# Side-chain swaps in a minibinder against the VASt domain of VASCULAR ASSOCIATED DEATH 1

The target was the VASt domain of the chloroplastic protein VASCULAR ASSOCIATED DEATH 1 from Arabidopsis thaliana.

Target sequence: DFTKVAEAKFSIPVEEFFRLFFSDGAVSFVESFHKNCGDKEFRCTSWQPHEKLGHTRNVSFQHPIKIYFGAKFGGCQESQKFRMYRNSHLVIETSQEISDVPYADYFTVEGVWDLKRDCRDSVEGCILDVYVNVAFSKRTVWKGKIVQSTLEECREAYAHWIRMAHELLKQKK

Starting minibinder sequence: SDEEFYAEFGSEEELRQYPPEERELAYRHFAAFKRALREHGGDLRAVARVLERRFGRRKAYNTLYYLAP

Folding the sequences together gives this model.
């Protein structure tokens, strides 16, 4: 089901990771990531408390679709939720609906960002693992290609996200 | 080839879960893509025109989206 698509370590506490990269004060970082990916029409709501889900927000954008004789954009609507456990474990769950790509009504892209405190070597830090599951509601013989394509895109995007995060941390020194 | 198709779409056993007509259609799109790619020296714009002429714009787009590198 879920495949690990990214992993990283950071030399900051879990709550500082959230503040820098996911909080309402971090929207400029989020927007920068999407701009670097070529996305347009970025919108991001504030986190809202939810009686069952912890906190939720919505992100939307237009993502470029590569075709070799032109450029086209597909819409993305992504719901996100997070829970923080005693500043030692942060879980962010994402659910993305994509439009204007083949078989878009057959699947959603489900993500889990799992961040755990790491105090090894007397340095406060955290370990990030990112997992993706391409969840199908309809069957298609193209499933294997869809999953492969989606995971490849996620791996590339999240490797870039991690590089941007490290660069931000380098600048704050 | 059949080997290339199964490498891209899944083993023959896995594909049996799908209706034969769906499997055959996917194979035809795959084979047409590979043939066009060979005949046009990897020129994806030329491949796109071939697929569009044969299958229509929508199906050509679908095929290229998932099969082109």
């Amino acid at each position: 089901d879920f495949t690990k698509v990214a992993e990283a370590k950071f030399s900051i506490p879990v709550e500082e990771f959230f503040r820098l990269f996911f909080s309402d004060g971090a929207v400029s970082f989020v927007e920068s990531f999407h701009k670097n990916c070529g996305d347009k029409e970025f919108r991001c709501t504030s986190w809202q408390p939810h009686e069952k889900l912890g906190h939720t927000r919505n992100v939307s954008f237009q993502h470029p679709i590569k075709i070799y004789f032109g450029a086209k954009f597909g819409g993305c609507q992504e719901s996100q939720k997070f829970r923080m456990y005693r500043n030692s474990h942060l879980v962010i769950e994402t659910s993305q609906e994509i439009s204007d790509v083949p078989y878009a009504d057959y699947f959603t892209v489900e993500g889990v960002w799992d961040l755990k405190r790491d105090c090894r070597d007397s340095v406060e830090g955290c370990i990030l693992d990112v997992y993706v599951n391409v969840a199908f509601s309809k069957r298609t013989v193209w499933k294997g290609k869809i999953v492969q394509s989606t995971l490849e895109e996620c791996r590339e995007a999240y490797a870039h996200w991690i590089r941007m995060a490290h660069e931000l941390l380098k600048q704050k020194k | 080839s059949d080997e290339e198709f199964y490498a891209e779409f899944g083993s023959e056993e896995e594909l049996r879960q799908y209706p034969p007509e769906e499997r055959e259609l996917a194979y035809r799109h795959f084979a047409a893509f590979k043939r066009a790619l060979r005949e046009h020296g990897g020129d994806l714009r030329a491949v796109a025109r071939v697929l569009e002429r044969r299958f229509g714009r929508r199906k050509a787009y679908n095929t290229l989206y998932y099969l082109a590198p």

All structures were computer models, and binding effects were predicted from them rather than measured.

## The Phe69 loop and the interface rim

The first variant, E8D/E52I, changed binder Glu8 in helix 1, which formed a salt bridge with target Lys145, and binder Glu52 in helix 4, which had no stable target contact. The predicted effect was positive, and the variant became the parent, the design on which further swaps were made and judged. Asp8 lay against Lys145 with a hydrogen bond between their backbones, while binder Ile52, Arg57 and Tyr61 gathered around target Phe69. Replacing a carboxylate with a hydrophobic group beside that ring plausibly helped, although neither swap was tested alone.

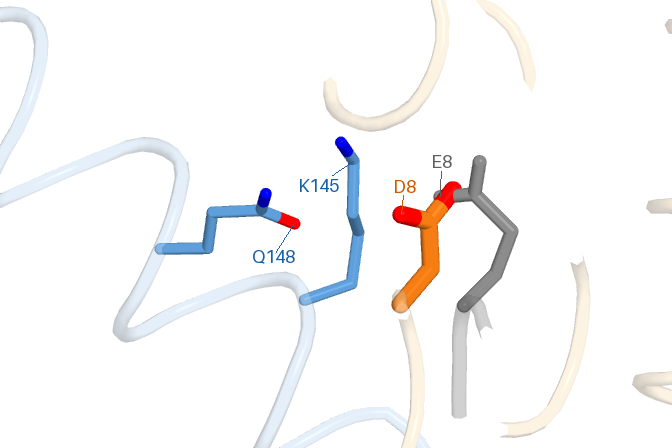
E8D beside target Lys145 and Gln148, with the old side chain gray, the new one orange and target residues blue. Dashes in these pictures mark polar contacts in a single prediction; the text follows the consensus of the predictions, so the two can differ.

In Q17E/K59R/Y61R, binder Gln17 had hydrogen-bonded to target Arg139, binder Lys59 had lacked a steady partner, and binder Tyr61 had rested against target Ile65, Ile67, Phe69, Gly70 and Pro102. The combination was predicted to be harmless but no better, and the parent was kept. Arg61 hydrogen-bonded to the target backbone at Phe69 and Ala71 but left Ile65 and Pro102. Glu17 retained only a backbone hydrogen bond, and Arg59 stayed unengaged. Gains and losses may have cancelled.

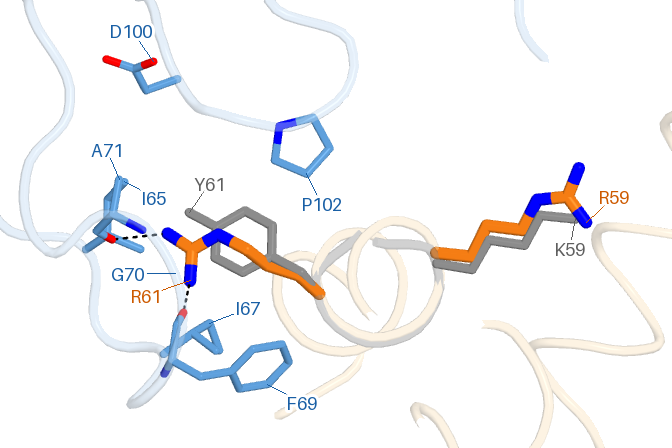
Y61R and K59R, with target Ile67, Phe69, Ala71 and Pro102.

E24D/H29E/Y61R repeated the Tyr61 swap alongside two in binder helix 3, where Glu24 made no lasting target contact and His29 grazed target Trp142. This variant was predicted to stabilize the complex slightly and became the parent. Arg61 again bonded to the target backbone at Phe69 and Ala71, and binder Tyr65 reached target Ile67. Asp24 and Glu29 added no contacts, so the source of the small gain was unclear.

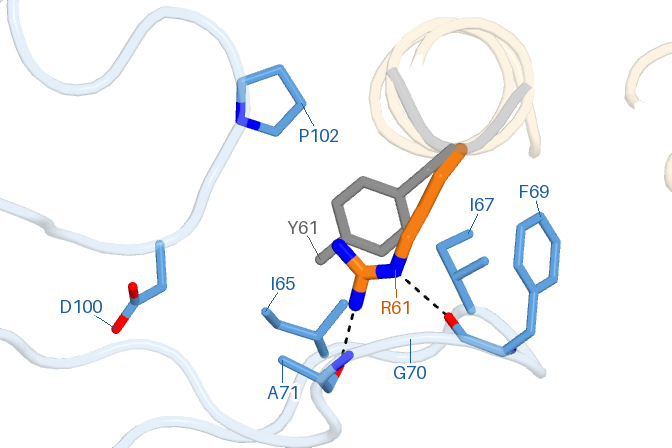
Y61R beside target Phe69, Gly70 and Ala71.

Q17K/R57L replaced binder Gln17, hydrogen-bonded to target Arg139, and binder Arg57, which leaned on target Phe69. The predicted effect was slightly negative, and neither swap was kept. Leu57 still met Phe69, but Lys17 lost contact with the target. Lost hydrogen bonds and repulsion between lysine and arginine offered a likely, though unisolated, explanation.

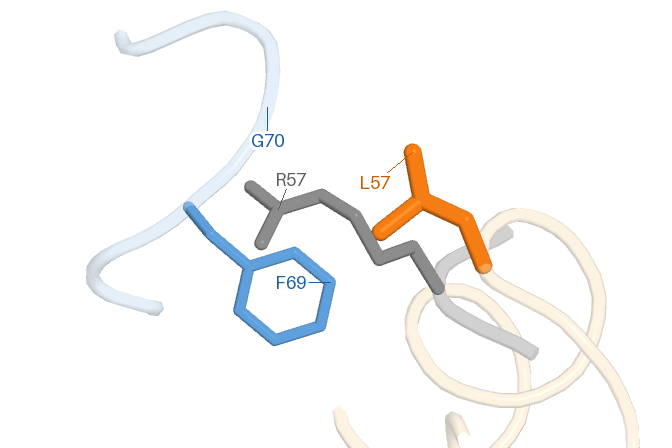
R57L near target Phe69 and Gly70.

P69E altered the binder's terminal proline, which had no regular contact with the target. Predicted binding was essentially unchanged, so the parent stood. Binder Glu69 formed a salt bridge with target Lys145 and touched Ser149, but the nearby negative charge of target Glu152 may have offset the benefit.

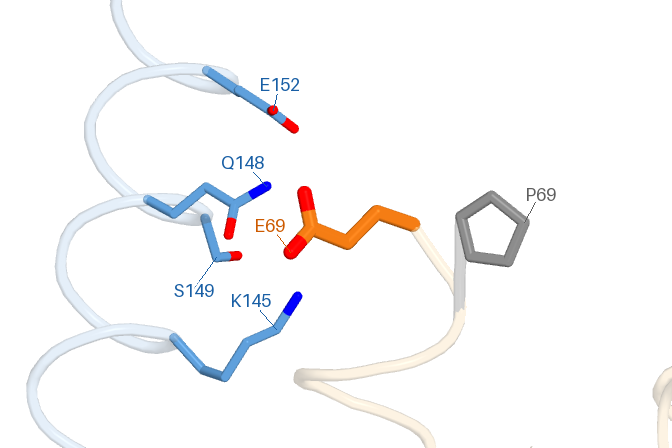
P69E with target Lys145, Ser149 and Glu152.

E29I put a hydrophobic residue where binder Glu29 had only brushed target Trp142. The swap was predicted to be neutral and was not retained. Ile29 made no persistent target contact, suggesting that this position was too peripheral to profit from the aromatic ring.

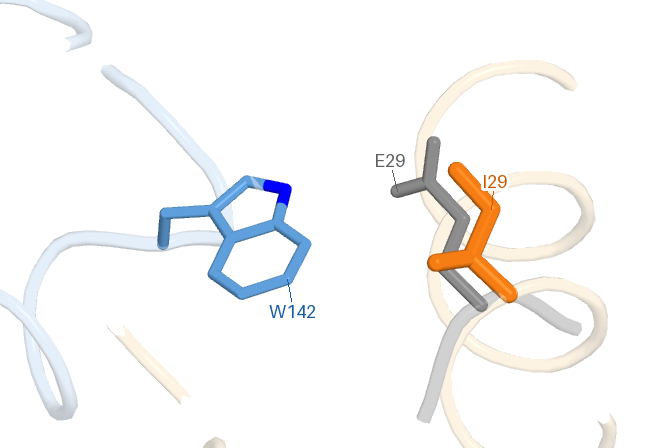
E29I and target Trp142.

R61Y restored tyrosine in place of binder Arg61, which had hydrogen-bonded to the target backbone at Phe69 and Ala71. The predicted effect was negligible, and arginine stayed. Tyr61 instead lay against target Ile67, Phe69 and Pro102. Aromatic packing and backbone hydrogen bonding appeared to be comparable ways of holding this loop, which argued against crediting the earlier gain to Y61R alone.

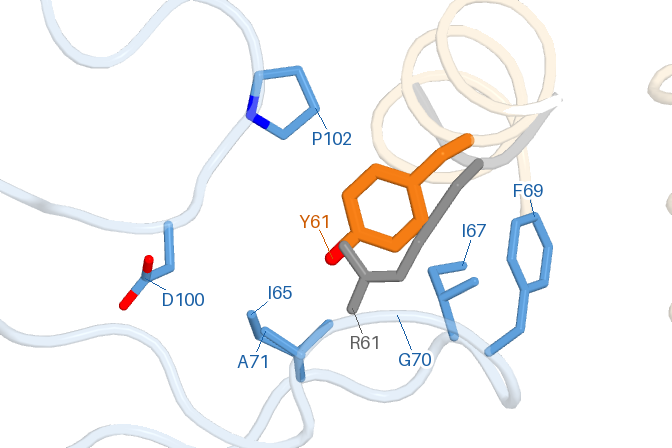
R61Y among target Ile67, Phe69, Ala71 and Pro102.

## The Arg139 loop and the surface around Pro102

D8Y/Y18Q changed binder Asp8, salt-bridged to target Lys145 in this parent, and binder Tyr18, which lay along target Arg139, Thr140 and Val141 and hydrogen-bonded to the Thr140 backbone. The pair was predicted to destabilize the complex strongly and was discarded. Tyr8 touched Lys145 without the charge pairing, Gln18 reached only Val141, and binder Glu22 lost its hold on Val141. The ring at position 18 probably supported this whole patch, although the lost salt bridge may also have mattered.

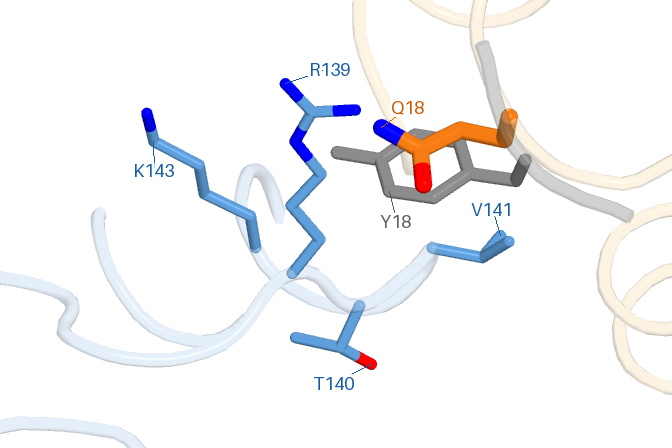
Y18Q beside target Arg139, Thr140 and Val141.

R57L/Y65L/Y66N fell within binder helix 5. Arg57 had touched target Phe69; Tyr65 had covered target Ile65, Ile67, Val101 and Pro102; and Tyr66 had sat among target Pro102, Trp142, Lys145, Ile146 and Ser149, hydrogen-bonding to the Pro102 backbone. The variant was predicted to be very harmful and was dropped. Leu57 kept its contact, but binder Leu65 only skimmed the target and Asn66 retained just Trp142. The smaller side chains probably could not fill the largely hydrophobic surface that the two rings had covered.

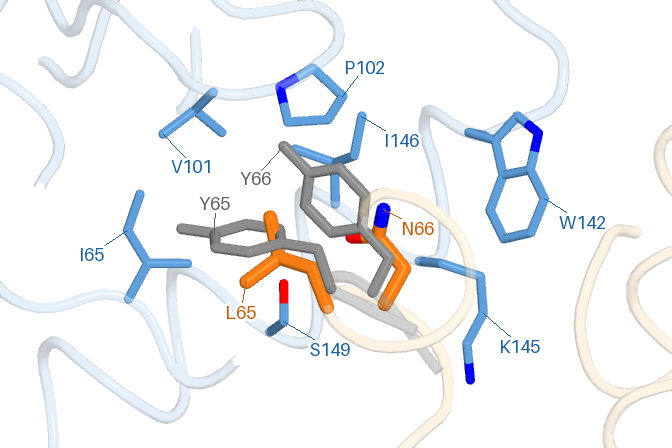
Y66N and Y65L facing target Ile65, Pro102, Trp142 and Ile146.

Q17E, now alone, placed a charge where binder Gln17 had hydrogen-bonded to target Arg139. It was predicted to make little difference, leaving the parent in place. Glu17 kept the backbone hydrogen bond and formed a salt bridge with Arg139. Once the cost of shedding water was paid, the ion pair may have been worth no more than the neutral hydrogen bond.

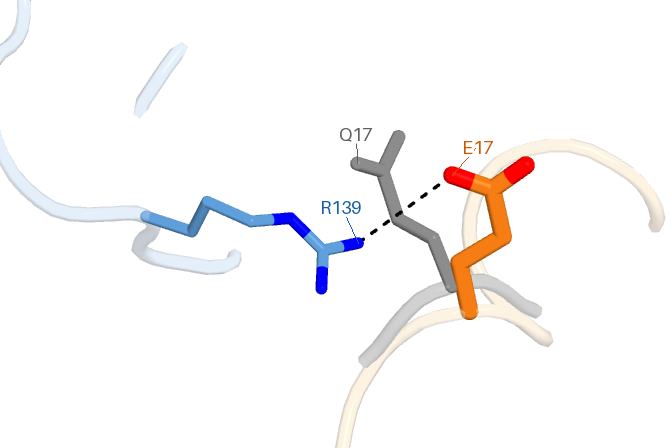
Q17E next to target Arg139.

E22L/L44Y/Y65I replaced binder Glu22, hydrogen-bonded to the backbone of target Val141; binder Leu44, without a steady contact; and binder Tyr65, on the hydrophobic patch around target Val101. The predicted effect was strongly negative, and the parent was kept. Leu22 could not make the hydrogen bond and scarcely reached Val141, while the binder's new Ile65 missed Val101 and its Asp8 lost target Lys145. Tyr44 met target Tyr68, apparently too little to compensate.

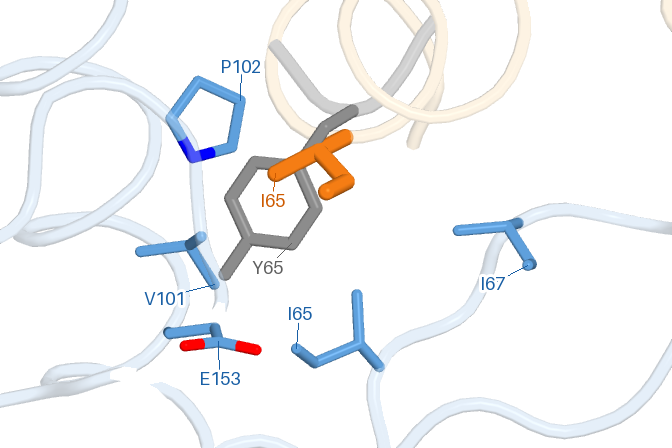
Y65I with target Ile65, Ile67, Val101 and Pro102.

## The Trp142 helix and neighboring loops

In R61Q/L67Y, binder Arg61 had bonded to the target backbone at Phe69 and Ala71, and binder Leu67 had rested on target Trp142 and Lys145. These swaps were predicted to be harmful and were not adopted. Gln61 touched Phe69 without either hydrogen bond, and Tyr67 kept the leucine's partners while binder Tyr66 lost Trp142. Glutamine may have offered neither arginine's reach nor tyrosine's broad face, or the larger residue at 67 may have crowded its neighbor.

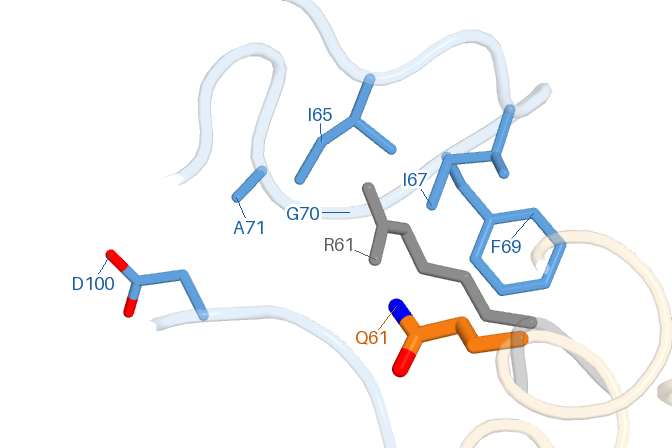
R61Q near target Phe69, Gly70 and Ala71.

Y66E changed only binder Tyr66, which had spanned target Pro102 and the helix bearing Trp142. It was predicted to destabilize the complex, so tyrosine remained. Glu66 touched target Trp142 and Ile146 and made a backbone hydrogen bond to Lys145, but lost Pro102 and Ser149. This single swap showed that the position mattered in the model, probably because a carboxylate replaced a ring in mostly nonpolar surroundings.

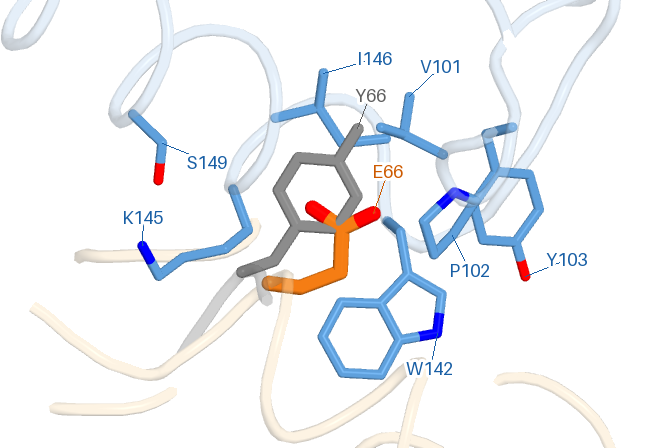
Y66E among target Pro102, Trp142, Lys145 and Ile146.

E22T/R45V/L67W altered binder Glu22, bonded to the backbone of target Val141; binder Arg45, against target Tyr68; and binder Leu67, against target Trp142 and Lys145. A large negative effect was predicted, and the variant was set aside. Each new residue kept the same partners, but Thr22 lacked the hydrogen bond and binder Tyr66 again lost Trp142. Both the missing bond and the bulk at 67 were plausible causes, and a new salt bridge from binder Glu14 to target Lys143 did not make up the loss.

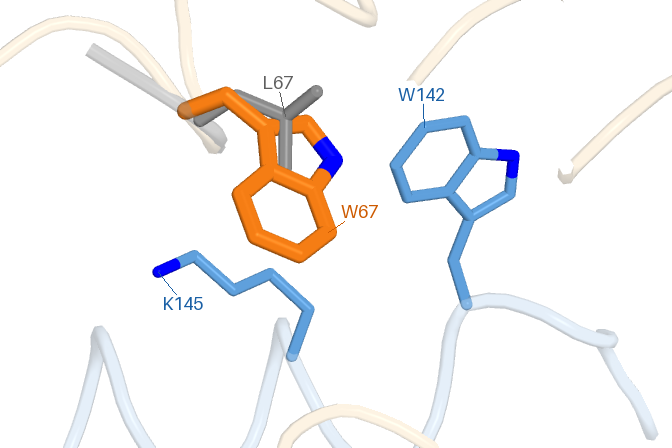
L67W beside target Trp142 and Lys145.

R61V/Y65W/Y66M exchanged the binder arginine that held the target's Phe69 loop and the two tyrosines that met target Pro102. The set was predicted to destabilize the complex severely and was rejected. Val61 hardly reached Phe69, whereas Trp65 preserved its predecessor's contacts. Met66 touched target Pro102, Tyr103, Trp142 and Ile146 but made no hydrogen bond to Pro102. Hydrophobic contact alone seemed unable to replace the bonds to the target backbone, though no single swap could be blamed.

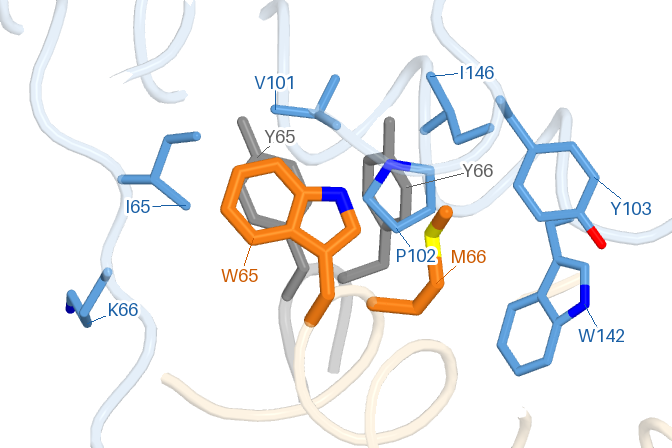
Y66M and Y65W with target Ile65, Pro102, Tyr103 and Trp142.

D8W/R45A/P69W replaced binder Asp8, paired with target Lys145; binder Arg45, on target Tyr68; and the binder's unengaged Pro69. The predicted effect was negative, leaving the parent unchanged. Trp8 lay against Lys145 without a salt bridge, Ala45 still touched Tyr68, and Trp69 reached target Ser149, Glu152 and Glu153. Binder Phe9 lost target Val141 and Lys145, so disruption around helix 1 may have outweighed the added surface.

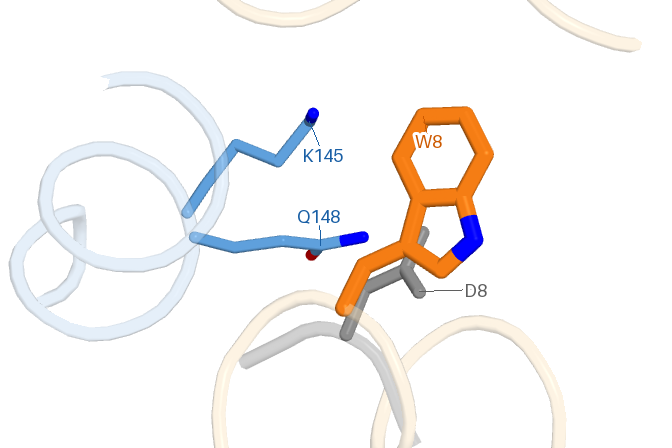
D8W near target Lys145 and Gln148.

K59R was made alone at binder Lys59 in helix 5, which had no consistent target contact. The swap was predicted to be slightly helpful and was carried forward. Arg59 just reached target Tyr103 and Trp142. A flat guanidinium group can interact favorably with aromatic rings, but these faint contacts, not seen in Q17E/K59R/Y61R, gave only a tentative explanation.

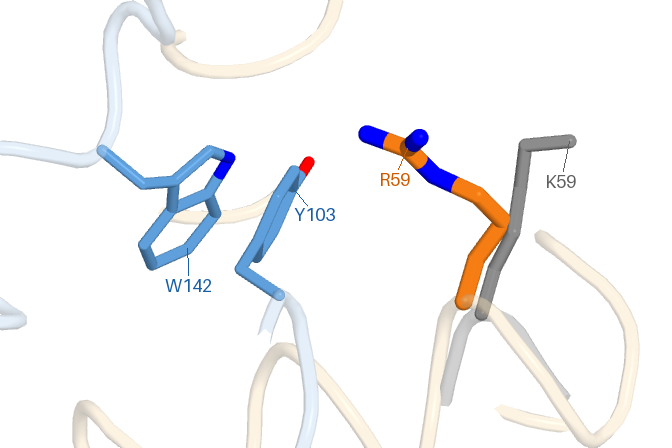
K59R with target Tyr103 and Trp142.

## The whole interface

The best design carried E8D/E24D/H29E/E52I/K59R/Y61R. Together these swaps were predicted to stabilize the complex greatly relative to the start, and the interface was modelled with confidence.

Final minibinder sequence: SDEEFYADFGSEEELRQYPPEERDLAYREFAAFKRALREHGGDLRAVARVLIRRFGRRRARNTLYYLAP

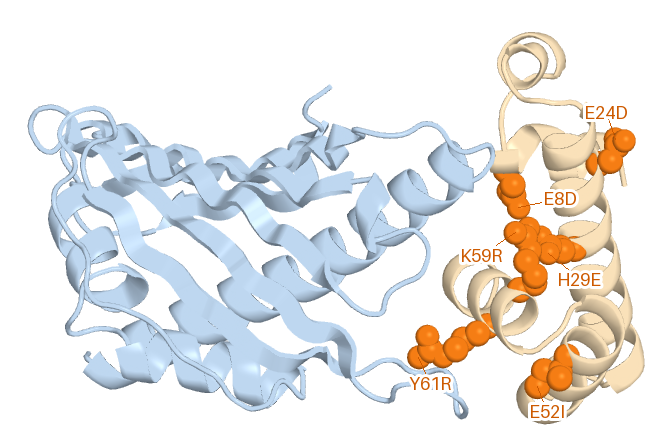
The final complex, with the target pale blue, the binder pale orange and side chains that differ from the start as orange spheres.

The predictions favored a binder whose helix 5 laid Tyr65 and Tyr66 across the target's hydrophobic surface from Ile65 through Pro102 to Trp142, with a modestly sized binder Leu67 alongside. The target's Phe69 loop was suited by arginine or tyrosine at binder position 61 and probably by a hydrophobic residue at 52. Along the target's Arg139 loop, the favored binder residues were an aromatic Tyr18, a backbone-bonding Glu22, and glutamine or glutamate at 17. An acid at binder position 8 complemented target Lys145, and arginine at 59 added a small predicted benefit.

The predictions disfavored replacing binder Tyr66, most directly with glutamate. On the weaker evidence of combined swaps, they also argued against aliphatic residues at binder position 65, large aromatics at 8 or 67, glutamine or valine at 61, lysine at 17, and giving up the hydrogen bonds from 18 and 22 to the target backbone.